Engineer: The target is an HTH hxlR-type domain-containing protein, with this sequence: MSLSNKSTSCPITALTNLLIGPWTLYILWILRSKGPTRFGALKRQLEGISSKILTERLRMLEEAEVIYRLYEPTIPPQVTYGLTERAQDLIVVLDQLETVAHKWYAKEQKIEPLTKA

The starting minibinder is: GLLEGLYSAVDMPLTDEGLDLFAEVLLERIPDTPDRMARVRAIMDEWLRRYKEESDEEDAEEAEEYAARVIELFPERAAELAAAQ

Predicted structure:
Amino acid sequence: MSLSNKSTSCPITALTNLLIGPWTLYILWILRSKGPTRFGALKRQLEGISSKILTERLRMLEEAEVIYRLYEPTIPPQVTYGLTERAQDLIVVLDQLETVAHKWYAKEQKIEPLTKA
Amino acid sequence: GLLEGLYSAVDMPLTDEGLDLFAEVLLERIPDTPDRMARVRAIMDEWLRRYKEESDEEDAEEAEEYAARVIELFPERAAELAAAQ
Repeated sequence: MSLSNKSTSCPITALTNLLIGPWTLYILWILRSKGPTRFGALKRQLEGISSKILTERLRMLEEAEVIYRLYEPTIPPQVTYGLTERAQDLIVVLDQLETVAHKWYAKEQKIEPLTKA
Repeated sequence: GLLEGLYSAVDMPLTDEGLDLFAEVLLERIPDTPDRMARVRAIMDEWLRRYKEESDEEDAEEAEEYAARVIELFPERAAELAAAQ
């Protein structure tokens, strides 16, 4: 019975499930900061991420229509990712996360920015 | 600008989806001549050489298997296209 099992009806739960995975907010932050970014450039900036994990996160974000994938038929094929119009709603959230991160960590712990080592 | 045409070997994800894309691009760009497979192998050899220069050891090993899979897949995709007319 769907009445007693509304496990997926809460909008905040759906959004947090999308964003909770490791690296996901970092990926979005890079795409906000640099605009459309190639797969290899994302991997290089997300130091320590495996190609498998990056691909999985990008697929999840694409399925949620938060990012788009742009394919170029070169040799080898080139894949570029960017934020969709839907993702504009998340920019305010990312800005606030950055504000909090600077407030909490900029002075006593050198937090390595995701876009720069 | 944004589309400088820099063909970095590591800008393609090593996924099954990317595998199909790689085979499709090769099928589209390499004419159906008697030396087609030799050209496919030469391109994959060059791609692999560049990938190894730009990647760590673990990713380089994965790329070797990936190149072999593209070479194996290419004739199958070519046959499927011919059968579909």

Every structure and outcome here comes from a model's prediction of the interface, with nothing measured in a lab.

What does Y7→F in the binder do?

Analyst: It scores about level with the starting design, which remains the incumbent. In a binder loop, Y7 rests against target T74. Phenylalanine keeps that contact and adds target Q78, while binder L3 reaches target P76. The hydroxyl seems dispensable in this background.

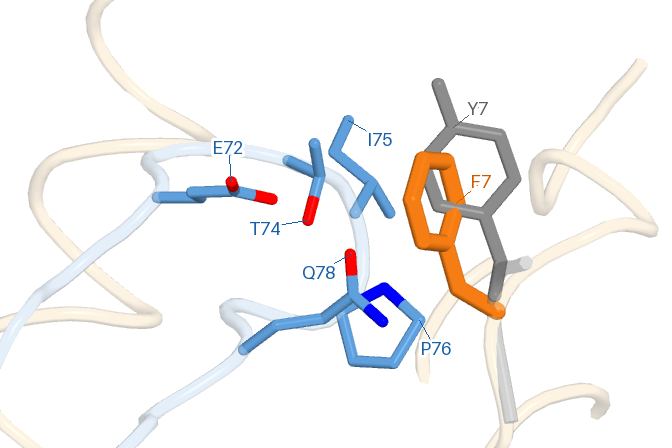
Binder Y7→F with target T74, I75, P76 and Q78, showing the old side chain in gray, the new one in orange and target residues in blue. Dashes in these pictures mark polar contacts in a single prediction; some don't hold up in repeat predictions, and the text doesn't count them.

Engineer: What about W47→L, in the binder's second helix?

Analyst: It is predicted to destabilize the complex. W47 lies against target P76, and with leucine the model cannot place the binder reliably. Aromatic faces pair well with proline rings, so a smaller aliphatic side chain is probably a poor replacement.

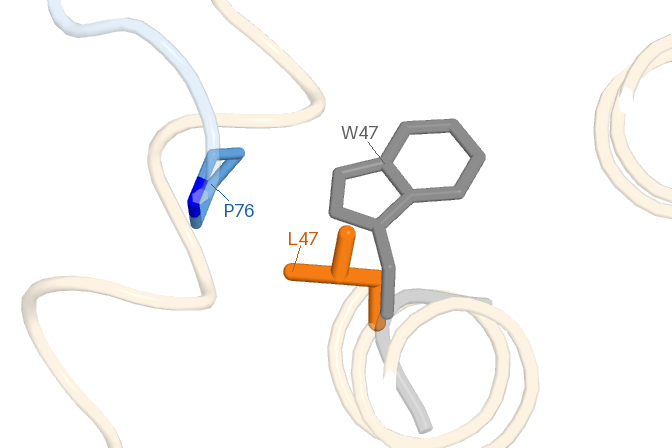
Binder W47→L beside target P76.

Engineer: And P13→V, in the loop before the first helix?

Analyst: That scores far below the incumbent. Binder P13 nestles against target F39 and V79, whereas the valine variant has no dependable docking arrangement. Valine is also nonpolar, which suggests that proline's shape or its restraint on the backbone matters.

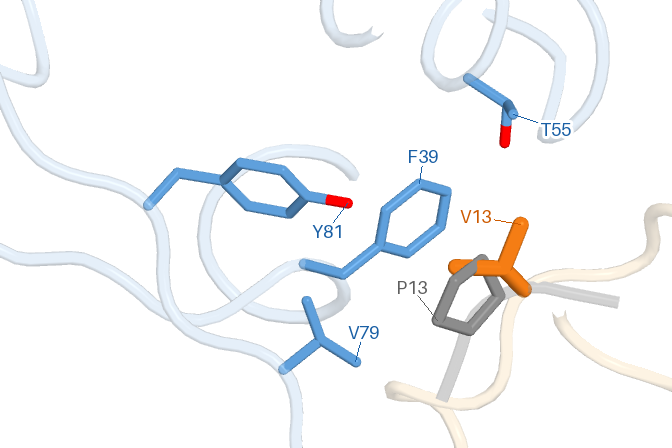
Binder P13→V with target F39, T55, V79 and Y81.

Engineer: How does F22→L fare, in the binder's first helix?

Analyst: It scores below the incumbent. F22 covers target P76 and P77, and leucine leaves the binding geometry uncertain. As at binder position 47, these prolines seem to prefer an aromatic partner.

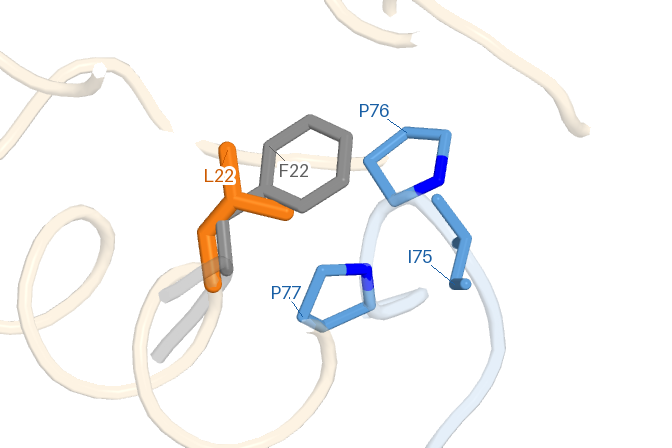
Binder F22→L near target I75, P76 and P77.

Engineer: Next door, what happens with L21→E?

Analyst: It is predicted to stabilize the complex, and this variant becomes the incumbent. Binder L21 touches target Y71 and P77. Glutamate gives up P77 but stays against Y71 and forms a salt bridge with target R69, a likely source of the gain. Elsewhere, binder L6 meets target I75, binder Y7 makes a backbone hydrogen bond with that same residue, and binder D59 hydrogen-bonds to target S51.

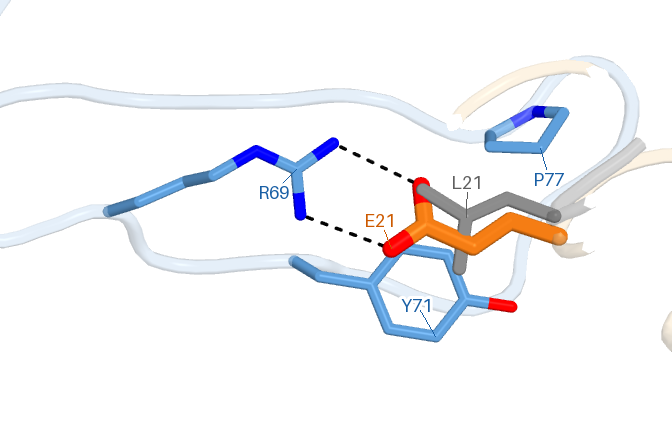
Binder L21→E with target R69, Y71 and P77.

Engineer: With E21 in place, what does E17→W do in the same helix?

Analyst: The variant scores far below the incumbent. Binder E17 makes a salt bridge with target R69, and tryptophan yields no trustworthy placement. Losing the charge, adding a bulky ring, or both could be responsible.

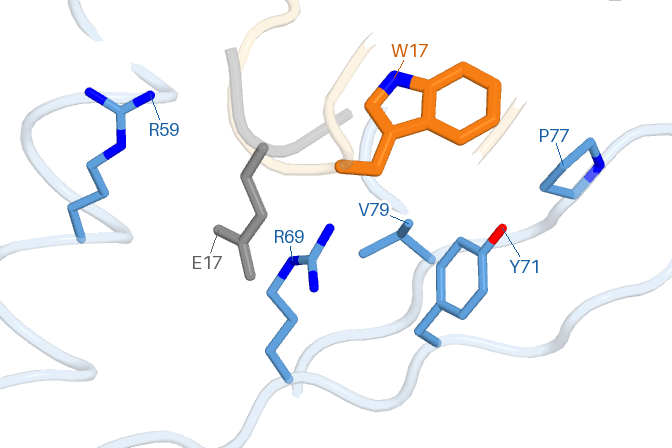
Binder E17→W among target R59, R69, Y71 and V79.

Engineer: How about V10→Q, in the binder's loop?

Analyst: It is essentially a tie, so valine stays. Either residue hydrogen-bonds to target G40 backbone to backbone, which needs no particular side chain. Nearby contacts reshuffle: binder L3 gains target P76 and binder E4 bonds to target I75, while binder L6 and Y7 release I75 and Y7 also leaves target T74. These shifts may offset each other.

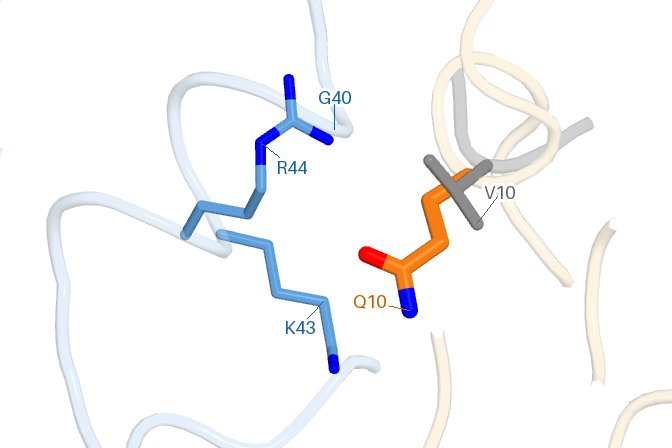
Binder V10→Q with target G40, K43 and R44.

Engineer: What comes of S8→N, in that same loop?

Analyst: It scores above the incumbent and is carried forward with E21. Binder S8 only grazes target P76 and Q78, and asparagine is just as marginal against target R44 and P76. The contacts do not explain the improvement.

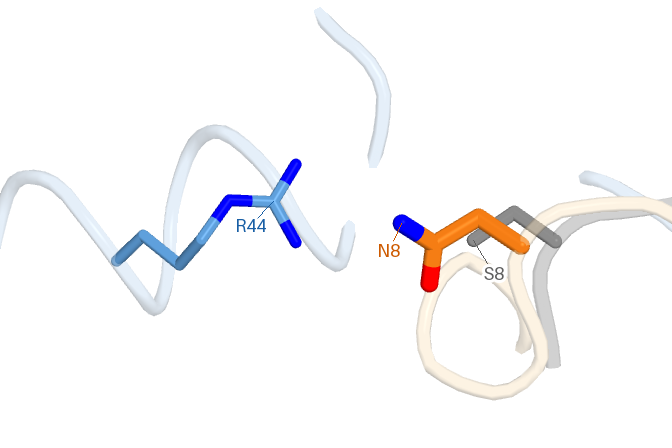
Binder S8→N near target R44.

Engineer: And V25→S, in the first helix?

Analyst: This substitution is predicted to destabilize the complex. Binder V25 fits against target P73, I75 and P77. Serine keeps P73 and hydrogen-bonds to target Y71 and the T74 backbone, but loses I75 and P77. Binder Y7 also loses its hold on target T74, I75 and Q78. The new polar bonds apparently cannot repay the lost nonpolar contact.

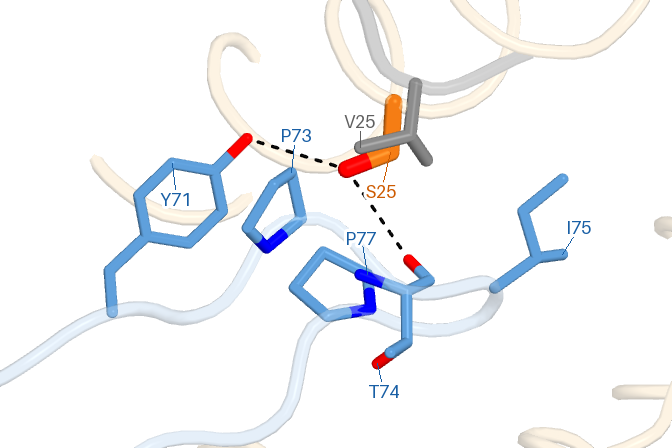
Binder V25→S with target Y71, P73, T74, I75 and P77.

Engineer: What does A9→M do in the loop?

Analyst: It scores below the incumbent. Binder A9 scarcely reaches target P76, while methionine settles against it. However, binder Y7 loses target T74 and its backbone bond to target I75, so the larger side chain may gain its contact at a neighbor's expense.

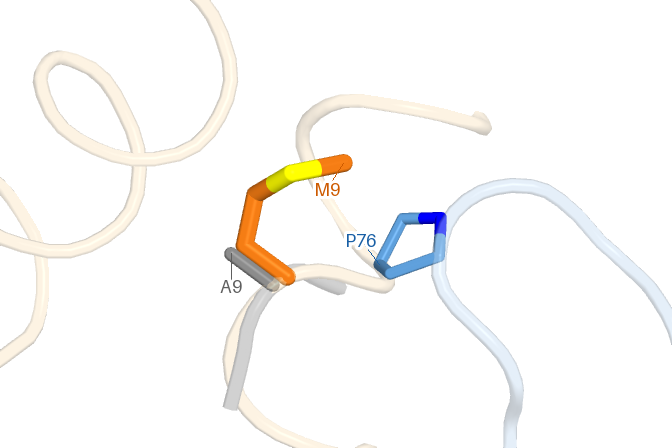
Binder A9→M beside target P76.

Engineer: Further along the loop, what about M12→D?

Analyst: It is predicted to destabilize the complex severely. Binder M12 leans on target P77, and with aspartate the model finds no convincing arrangement. A short, charged side chain is probably costly to bury against this nonpolar surface.

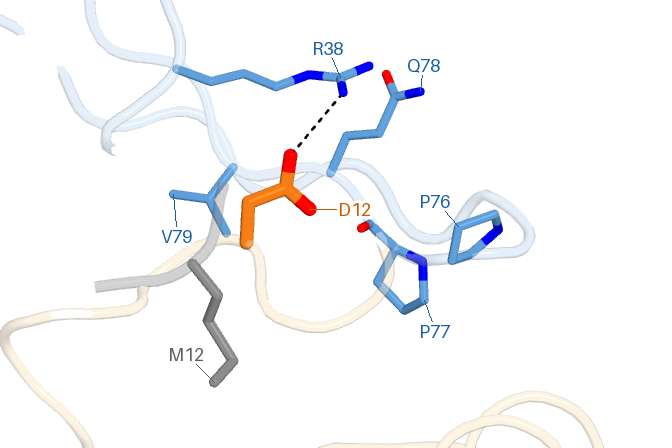
Binder M12→D with target R38, P76, P77, Q78 and V79.

Engineer: How does G18→S do, in the first helix?

Analyst: It scores far above the incumbent, so S18 joins N8 and E21. Binder G18 has no consistent target contact, and serine only brushes target R69 and P77. Elsewhere, binder L2 gains target I75, binder M12 gains target P76, and binder P13 gains target T55, although binder V25 loses target P77. Replacing flexible glycine with a small side chain may steady the helix or adjust its seating.

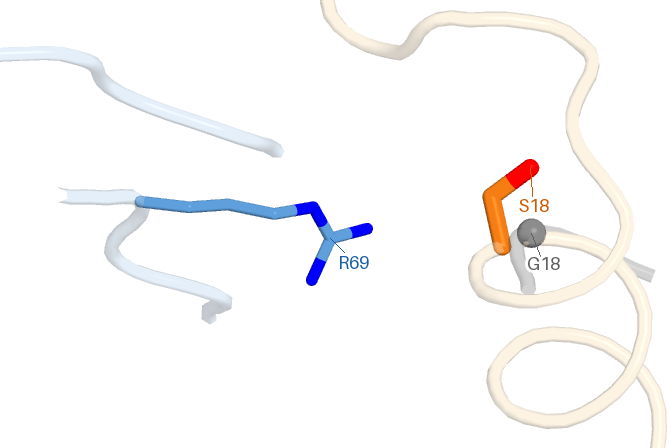
Binder G18→S near target R69.

Engineer: What is the effect of V10→S on that design?

Analyst: The variant scores below the incumbent. The backbone bond to target G40 survives, but binder L2 and Y7 lose their links to target I75, and binder D11 slips off target Q78. Since glutamine is tolerated in an earlier background, polarity alone is an unlikely cause. Serine may support the loop's shape less well.

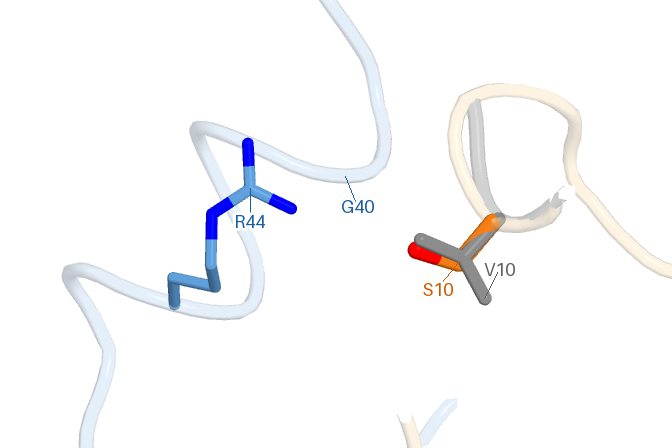
Binder V10→S with target G40 and R44.

Engineer: What does Y7→F do on the present incumbent?

Analyst: Here it is predicted to destabilize the complex. Binder Y7 now contacts target T74 and Q78 and shares a backbone bond with target I75. Phenylalanine merely skims target I75, P76 and Q78, though binder V25 regains target P77. The same substitution is neutral in the starting design, so tyrosine's value seems to depend on how the loop is seated.

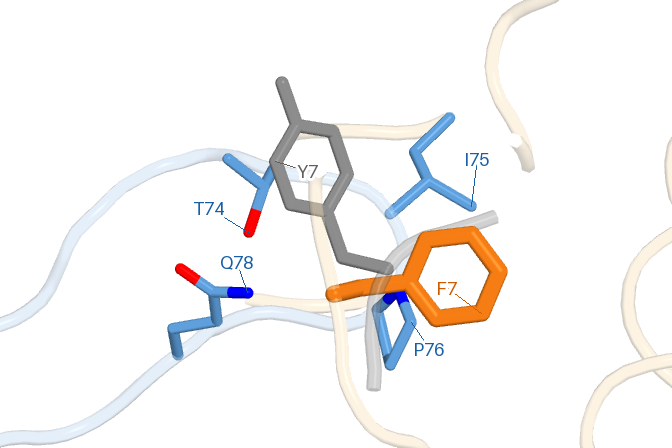
Binder Y7→F alongside target T74, I75, P76 and Q78.

Engineer: And the charge reversal E17→R?

Analyst: It scores below the incumbent. Binder E17 pairs with target R69 while sitting near the like-charged target E62. Arginine reverses this, bridging to E62 but bringing positive charge against R69. Binder S18 gains a hydrogen bond to R69, yet binder L2 and P13 lose target I75 and T55, respectively. Together with the tryptophan result, this suggests that complementing R69 matters more than complementing E62.

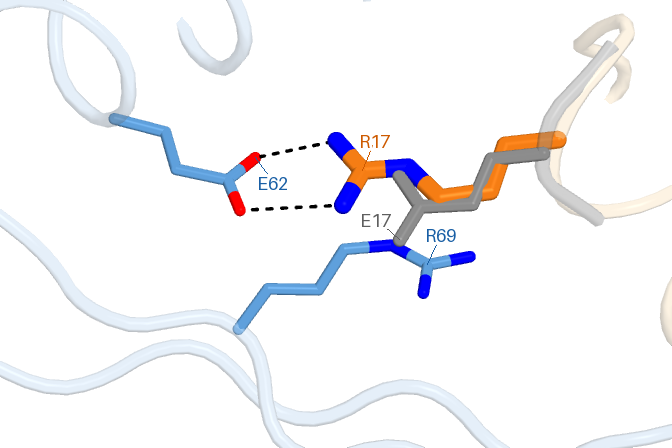
Binder E17→R with target E62 and R69.

Engineer: What happens with R29→I, further along the first helix?

Analyst: That is predicted to destabilize the complex greatly. Binder R29 lies along target I75 and hydrogen-bonds to the backbone of target P73. Isoleucine retains the I75 contact, but its side chain cannot donate that bond, and binder L2 and L26 both come away from I75. Arginine's reach and hydrogen bond probably help hold this target loop against the binder.

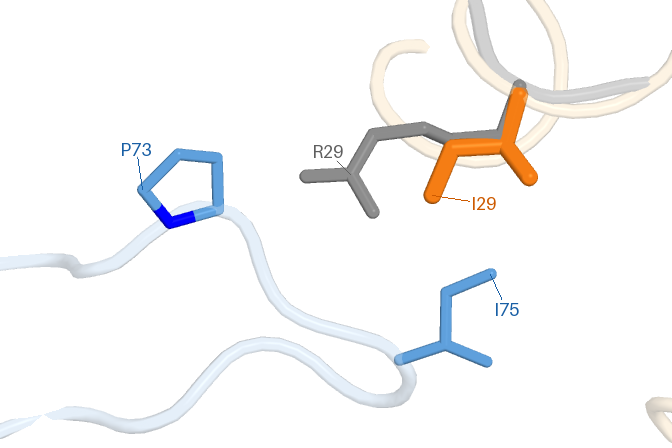
Binder R29→I beside target P73 and I75.

Engineer: How does E21→Q compare?

Analyst: It scores far below the incumbent. Glutamine still touches target Y71, but the salt bridge to target R69 disappears. Binder E17 also stops nestling against R69, and binder L2 leaves target I75, while binder V25 recovers target P77. Because glutamine is nearly the same size as glutamate, this points to charge as the advantage of E21, consistent with its gain over leucine.

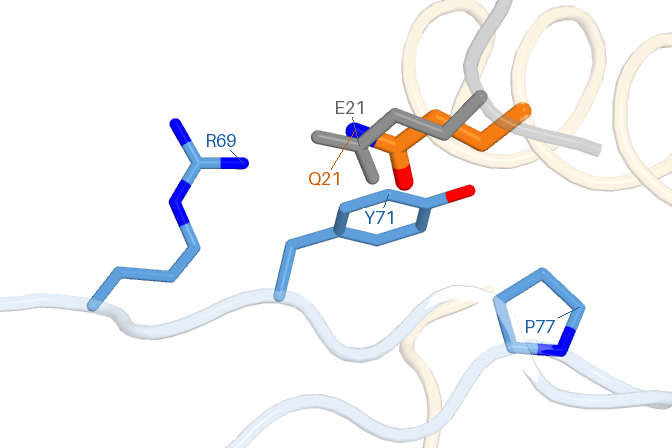
Binder E21→Q with target R69, Y71 and P77.

Engineer: What about S18→F?

Analyst: It is predicted to destabilize the complex substantially. Where binder S18 makes only glancing contact, phenylalanine presses against target R69, Y71 and V79. Binder E21 gains a hydrogen bond to Y71, and binder V25 regains target P77. But E21 loses its salt bridge to R69, and binder E17 no longer lies snugly against that arginine. The ring seems to crowd a valuable charge pairing that serine leaves room for.

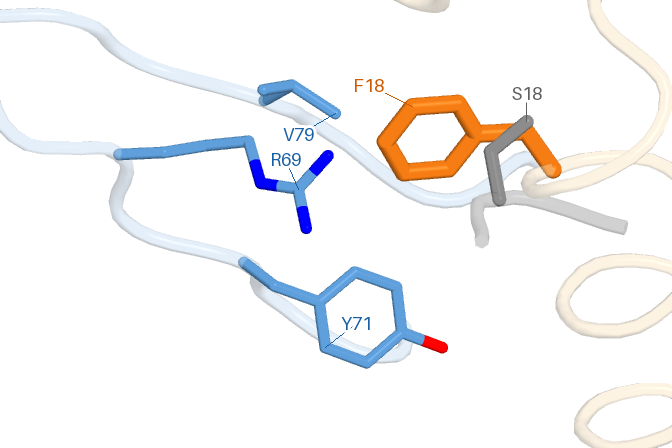
Binder S18→F among target R69, Y71 and V79.

Engineer: And P13→F, in the loop?

Analyst: This variant scores far below the incumbent. Binder P13 sits against target F39, T55 and V79, and phenylalanine leaves the binder's placement unresolved. With valine also faring badly, the site appears to need proline's compact ring or backbone geometry more than general hydrophobicity.

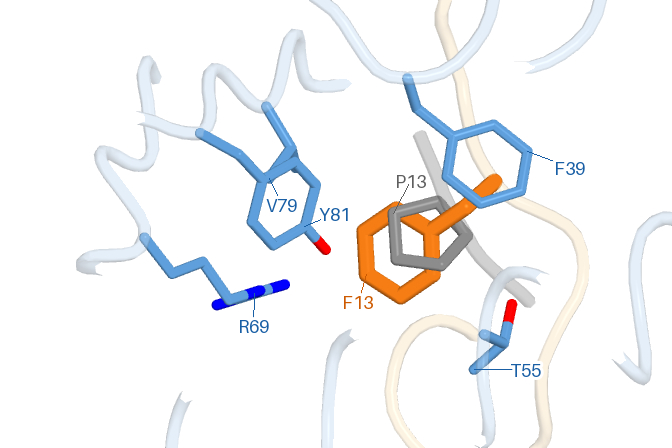
Binder P13→F with target F39, T55, V79 and Y81.

Engineer: Which design comes out best overall?

Analyst: The one carrying S8→N, G18→S and L21→E, which scores far above the start and has a confidently predicted interface. Its sequence is: GLLEGLYNAVDMPLTDESLDEFAEVLLERIPDTPDRMARVRAIMDEWLRRYKEESDEEDAEEAEEYAARVIELFPERAAELAAAQ

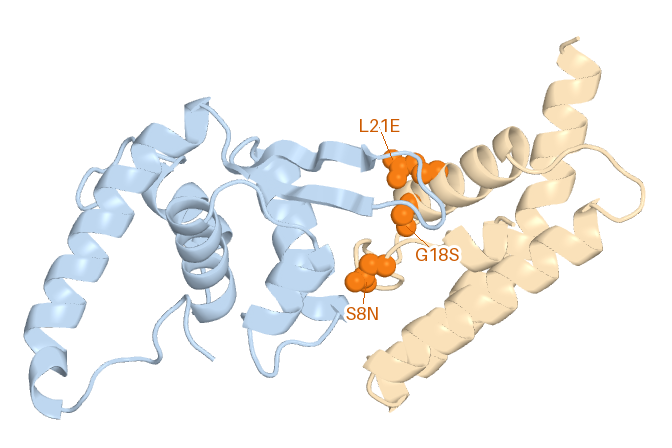
The whole final complex, with the target in pale blue, the binder in pale orange and the side chains of binder N8, S18 and E21 as orange spheres.

Engineer: What does this target want from a binder?

Analyst: The predictions favor nonpolar cover for the target's proline-rich loop, from P73 to P77. On the binder, that means aromatic rings at F22 and W47, hydrophobic side chains at M12 and V25, and R29 reaching the target's P73 backbone. Binder L2, L6 and L26 also gather around target I75, and tyrosine is preferred at binder position 7 in the improved design.

Opposite target R69, the predictions favor acidic residues at binder positions 17 and 21, with a small serine at 18. In the binder's loop, they favor proline at 13 against target F39, T55 and V79, and asparagine at 8 for reasons that remain unclear. Binder V10 bonds through its backbone to target G40. Binder D11 and D59 form modelled salt bridges with target R38 and K43, respectively, though no variant tests them.

The changes to avoid, by these predictions, are removing the negative charges facing target R69, crowding them with bulk at binder position 18, replacing binder P13 or R29, trading the aromatics for leucine, and putting small polar residues at binder positions 10, 12 or 25. Added contact, as with methionine at binder position 9 or phenylalanine at 18, can still accompany weaker predicted binding when existing interactions give way.